# Shaping a nanobody interface on the probable cyclase otaY

The nanobody in this study covers a patch of the probable cyclase otaY from *Aspergillus carbonarius* where a helix meets neighbouring loops and strands. The surface mixes aromatic and aliphatic side chains with polar and charged ones.

Target sequence: MTTPTPTTLKHHATTILTTLVNDRQTAAIEHLLHPTITLKHNDLPAMSKSELIAFWPEVLAQSPHFRVQIRDVIAEGNKVWVYSRVEGRLGEGVMDDFHMMVFDEEGLVVRSTGVQRVVEGEM

Starting nanobody: QLQLVESGGGLVQAGGSMRLSCAASRNIVAYLVGWHRQAPGKQRELVAKIWLSSTDYADSVKGRFTISRDNTKNTVYLQMNSLKVEDTAVYYCAAQFFGSDETYWGQGTQVTVSS

In silico complex, binder last:
Amino acid sequence: MTTPTPTTLKHHATTILTTLVNDRQTAAIEHLLHPTITLKHNDLPAMSKSELIAFWPEVLAQSPHFRVQIRDVIAEGNKVWVYSRVEGRLGEGVMDDFHMMVFDEEGLVVRSTGVQRVVEGEM
Amino acid sequence: QLQLVESGGGLVQAGGSMRLSCAASRNIVAYLVGWHRQAPGKQRELVAKIWLSSTDYADSVKGRFTISRDNTKNTVYLQMNSLKVEDTAVYYCAAQFFGSDETYWGQGTQVTVSS
């Protein structure tokens, strides 16, 4: 039985985000996702792994300036919270982005929940 | 930036069927897309919405209306069966990029159901 350290889980979580957004390489993180993963974003219905893989390239195509900057990362047990700053998603302004990722015993993400809020009023 | 054009509206007799189309100017796989309607003197109301494989409907149209999409044609459809006079309205297509607060609206298409 292999149980990843909090440091390893934090690295997986941030790598997923920067690879998907900054590196724009959807296929490169598939091995970090559990086959039965559910991904929820704001109030939208959860999507599956196959839906994410098919969906994300179109997000990238419509968001040529999409960037994420990791601001802080906290891990507790098998959960990781990532605070990041996001810009350029579909030409939108700057947003605060919070993701909570739940990992299994092998270090695969089994659940991801993301919320975003426009920063305009705070800037 | 995203443009939506509704079509397929017109005059139909009660009990009849009609299909509305919403053609998008670009790929809409990453959008939550919905049909709304506004009857004369009434507030605009959500009729149906589709997100990836998930659909949802207003109670007043459940079992009679079906929303669907064809991503190869960048088009969302509203199949309306068993139409009632109360379904008479301007029908609008709306799309919202996932996680965005901004909603894009079409210009609407008139549906008139006669008794």

All structures and effects described here come from computation, not experiment. Residues are numbered sequentially along each chain, without an antibody numbering scheme. Each step mutates the parent, the best design so far, within its binding loops: CDR1, CDR2 and CDR3.

## CDR2 between a target loop and the helix

Step 1 mutates binder tryptophan 51 to tyrosine, and predicted affinity is diminished relative to the parent. Trp51 rests against target Leu44, Pro45 and Phe55 and donates a hydrogen bond to the Pro45 backbone. Tyrosine keeps the packing on Leu44 and Pro45 but loses both Phe55 and the hydrogen bond. The larger indole ring seems better shaped to span loop and helix, and it stays.

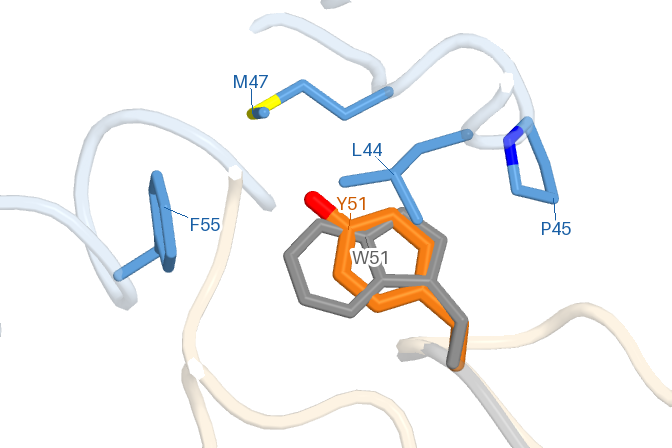
Binder tryptophan 51 (gray) to tyrosine (orange), with target Leu44, Pro45, Met47 and Phe55 in blue. The close-ups each come from a single predicted structure, whose polar contacts are dashed; the description keeps to bonds found in a majority of the models.

In silico, step 2, tryptophan 51 to leucine, should lower affinity sharply. The variant has no reliably modelled binding position, so its contacts cannot be read. Leucine offers neither a broad ring nor a side-chain hydrogen bond donor, which suggests that hydrophobicity alone is insufficient here.

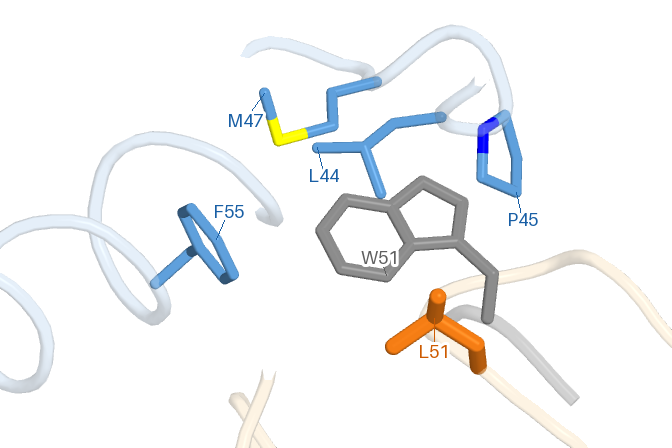
Binder tryptophan 51 to leucine, beside target Leu44, Pro45, Met47 and Phe55.

Step 3 changes serine 53 to lysine, and computed binding is essentially unaltered. The serine hydroxyl forms a hydrogen bond with target Glu51, whereas lysine bonds to it through the binder backbone. No salt bridge appears despite the opposite charges, and the parent keeps serine.

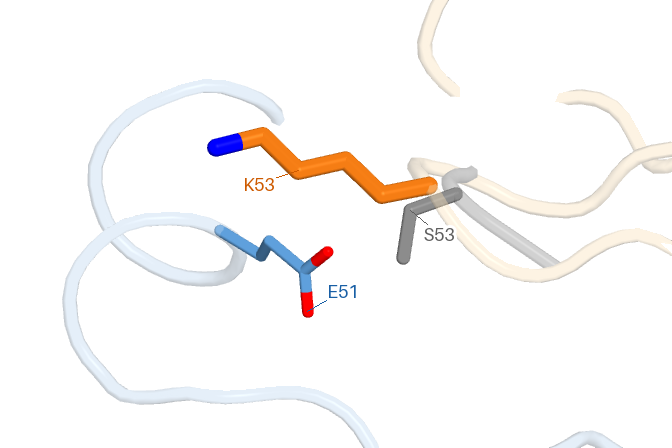
Binder serine 53 to lysine, beside target Glu51.

## CDR3 and CDR2 along the helix

In step 4, the predicted effect of phenylalanine 97 to glutamine is probably detrimental. In CDR3, Phe97 lies against target Val59, Arg89 and Leu90. Glutamine retains Leu90 and adds a hydrogen bond to target Glu92, but leaves the other two. The new polar contact may not repay the lost aromatic packing, and Phe97 remains.

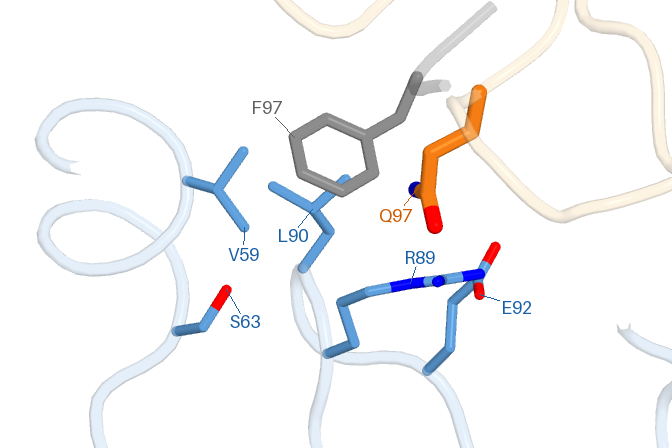
Binder phenylalanine 97 to glutamine, among target Val59, Ser63, Arg89, Leu90 and Glu92.

The step 5 variant, leucine 52 to arginine, is predicted to be a far weaker binder than the parent. In CDR2, Leu52 sits against target Met47 and Glu51, but the arginine variant cannot be placed with confidence. Although the glutamate could in principle pair with arginine, this site appears to prefer a compact nonpolar group.

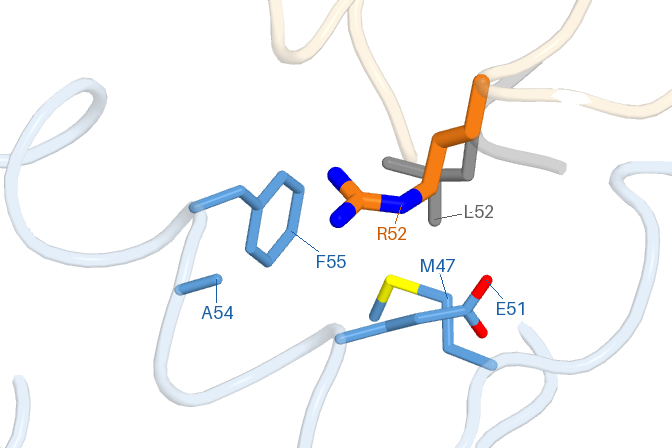
Binder leucine 52 to arginine, near target Met47, Glu51, Ala54 and Phe55.

## CDR1 and the polar edge of CDR3

Step 6 combines alanine 30 to leucine, serine 100 to histidine and glutamate 102 to histidine, and the modelled interaction is greatly weakened. In the parent, Ala30 touches target Phe55, Ser100 hydrogen-bonds to target Glu92, and Glu102 places a like charge near that same glutamate. No dependable complex emerges for the variant. Crowding at position 30 or loss of the serine bond could be responsible, but the three mutations cannot be separated, and none is kept.

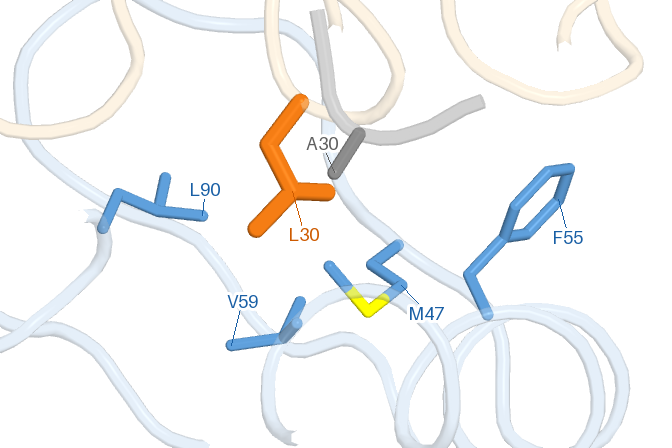
Binder alanine 30 to leucine, near target Met47, Phe55, Val59 and Leu90.

With tyrosine 31 to leucine, step 7, predicted affinity falls below the parent's. Tyr31 in CDR1 hydrogen-bonds to target Gln62 and touches target Leu90, while leucine makes no lasting contact. It presumably lacks the reach as well as the hydroxyl, and tyrosine is retained.

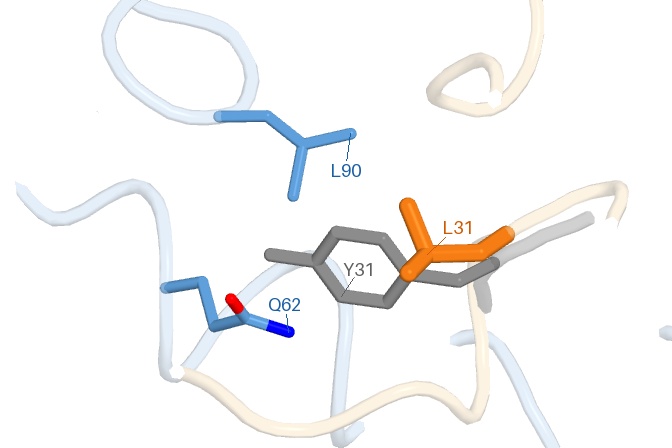
Binder tyrosine 31 to leucine, with target Gln62 and Leu90.

Step 8 combines valine 29 to isoleucine, leucine 32 to glutamate and aspartate 101 to glutamate, which in silico should raise affinity. Val29 meets only target Glu58, whereas isoleucine, one carbon larger, also reaches Ala54 and Phe55 on the helix. Binder Glu32 lies against target Leu44, as leucine did. Binder Asp101 grazes target Val118, and its replacement also brushes Glu92 and Arg117. Broader helix packing is a plausible cause, although no mutation is tested alone. All three pass into the new parent.

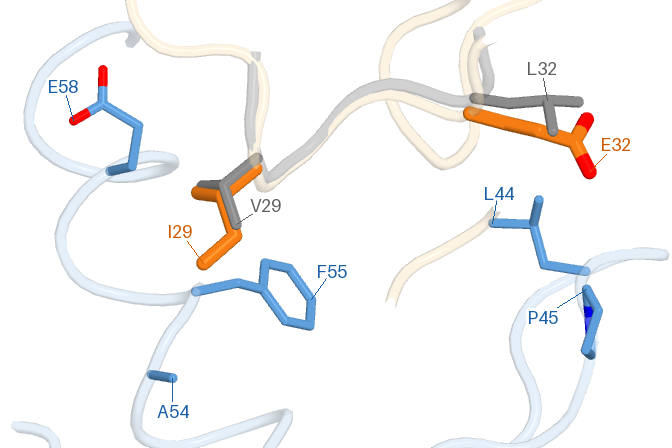
Binder valine 29 to isoleucine and leucine 32 to glutamate, with target Leu44, Pro45, Ala54, Phe55 and Glu58.

## CDR1 and CDR2 around target Phe55

Step 9 joins asparagine 27 to lysine, tryptophan 51 to methionine and leucine 52 to arginine, and computed binding is much weaker. In the parent, Asn27 touches target Glu58 and makes a backbone hydrogen bond to target Gln62, while Trp51 and Leu52 both cover target Met47 and Phe55. The variant's placement is too uncertain to interpret. Arg52 was very damaging alone and may suffice to explain this, so little can be concluded about the other two mutations. The parent stands.

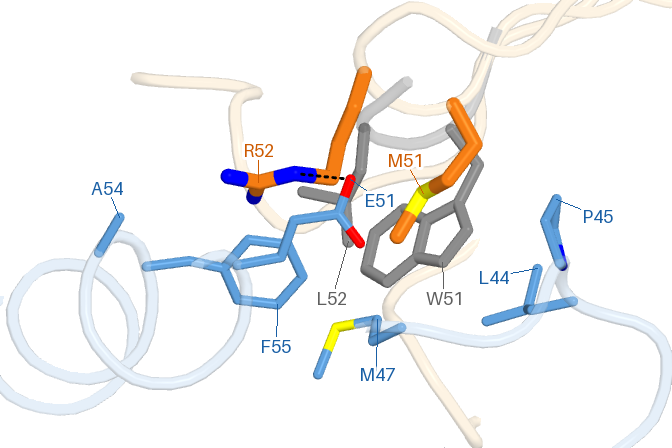
Binder tryptophan 51 to methionine and leucine 52 to arginine, with target Leu44, Pro45, Met47, Glu51, Ala54 and Phe55.

In step 10, the expected effect of tryptophan 51 to phenylalanine on affinity is detrimental. Phenylalanine still meets target Leu44, Pro45 and Phe55, but loses Met47 and cannot bond to the Pro45 backbone. The nanobody also shifts, taking its Asn27 and Ile29 away from target Glu58. Taken together, the substitutions suggest that a smaller aromatic ring does only part of tryptophan's work.

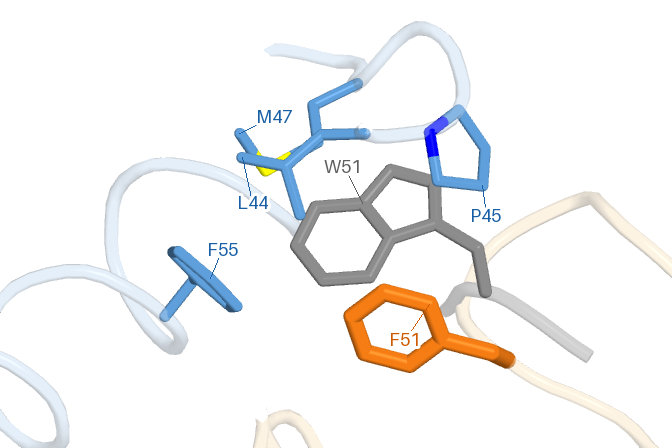
Binder tryptophan 51 to phenylalanine, against target Leu44, Pro45, Met47 and Phe55.

## CDR3 beside the target strands

The step 11 variant, glycine 99 to leucine, is predicted to bind more strongly than the parent. Gly99 offers only a backbone hydrogen bond to target Arg89. Leucine preserves that bond and adds packing against target His41, Arg89 and Gln116, apparently filling space that glycine leaves empty. This variant becomes the parent.

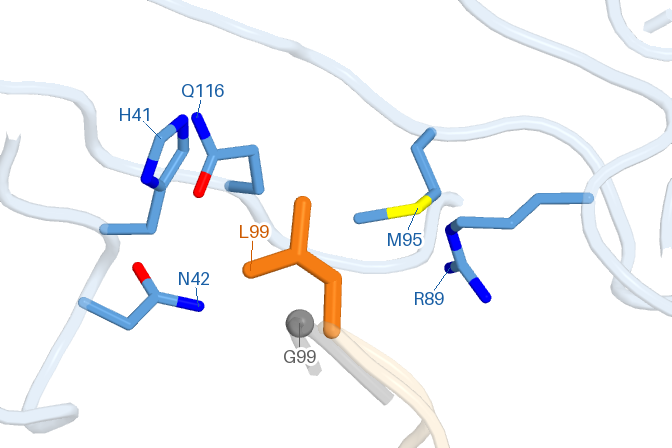
Binder glycine 99 to leucine, among target His41, Asn42, Arg89, Met95 and Gln116.

## The target loop at Leu44 and Met47

In step 12, leucine 52 to isoleucine, the modelled interaction is preserved. Both isomers contact target Met47, Glu51 and Phe55. Set beside the arginine result, this suggests that size and nonpolar character matter more than where the side chain branches. The parent keeps leucine.

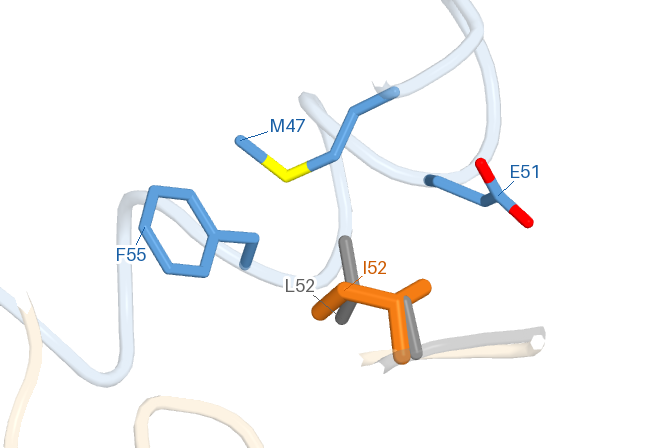
Binder leucine 52 to isoleucine, against target Met47, Glu51 and Phe55.

Step 13 mutates glutamate 32 to tyrosine, and predicted affinity stays about level with the parent's. Tyrosine leans on target Leu44, just as glutamate and the original leucine do. The position appears tolerant of quite different chemistry, and Glu32 is carried forward.

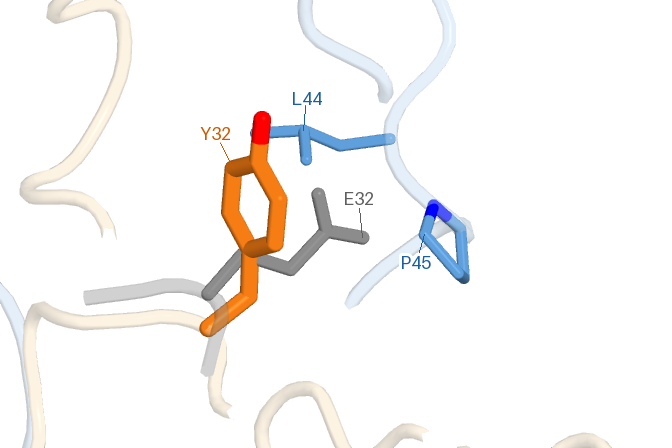
Binder glutamate 32 to tyrosine, beside target Leu44 and Pro45.

## The tip and base of CDR3

In silico, step 14, leucine 99 to tryptophan, should lower affinity greatly. Tryptophan keeps the backbone bond to target Arg89, hydrogen-bonds to His41 and Gln116, and extends to target Trp56, Val59 and Phe66. These richer local contacts do not explain the result. Elsewhere, however, binder Ile29 and Leu52 lose target Phe55, and binder Tyr31 loses its bond to Gln62. Accommodating the bulky ring may disturb the other loops, and Leu99 stays.

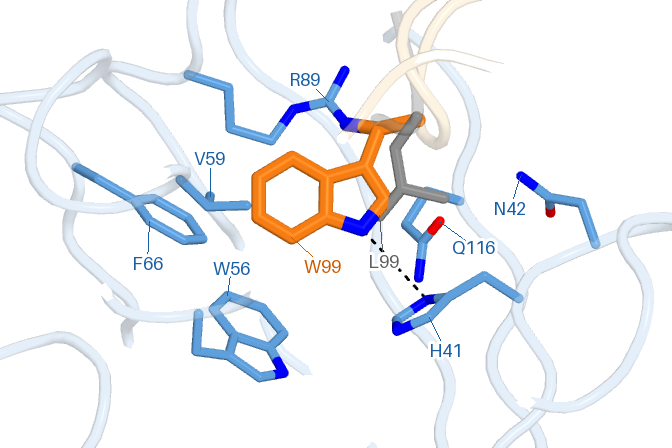
Binder leucine 99 to tryptophan, among target His41, Asn42, Trp56, Val59, Phe66, Arg89 and Gln116.

Step 15 changes glutamine 96 to glycine, and computed binding is tighter. Neither residue holds a persistent contact with the target, so contacts offer no explanation. Glycine permits more backbone conformations and might help CDR3 settle, though this is conjecture. The mutation is kept.

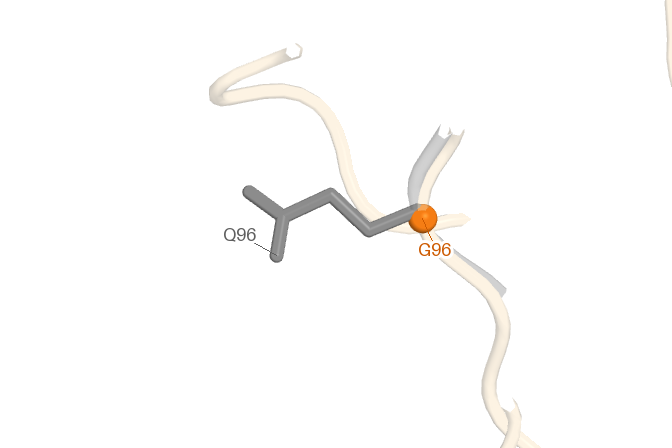
Binder glutamine 96 to glycine, with no target residue near enough to be drawn.

## The assembled interface

The best design overall carries Ile29, Glu32, Gly96, Leu99 and Glu101. It is predicted to bind far better than the starting nanobody, and its interface is modelled with confidence.

Final nanobody: QLQLVESGGGLVQAGGSMRLSCAASRNIIAYEVGWHRQAPGKQRELVAKIWLSSTDYADSVKGRFTISRDNTKNTVYLQMNSLKVEDTAVYYCAAGFFLSEETYWGQGTQVTVSS

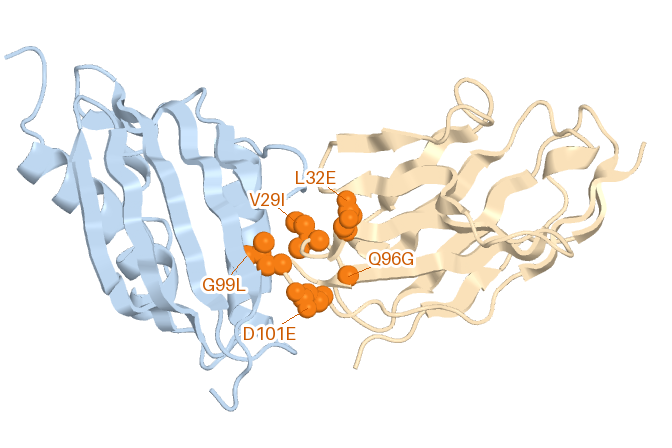
The whole final complex, with the target pale blue, the binder pale orange and the side chains that differ from the start as orange spheres.

The predictions favor a binder that surrounds target Phe55 with nonpolar side chains from all three loops. In CDR2, they call for tryptophan at 51, which combines broad packing with a bond to the target Pro45 backbone, and leucine or isoleucine at 52. In CDR1, they favor tyrosine at 31 to reach target Gln62. Isoleucine at 29 and alanine at 30 fit the helix, although the evidence for both comes from combined mutations.

In CDR3, the models favor a medium-sized aliphatic residue at 99, which ends up against target Met95 and Gln116, together with glycine at 96 and probably phenylalanine at 97. Binder Phe98 is never mutated but sits among target His41, Leu44, Phe55 and Val59. Binder positions 32 and 53 appear more permissive. The changes to avoid, by these predictions, are smaller residues at 51, arginine at 52, leucine at 31 and a ring as bulky as tryptophan at 99.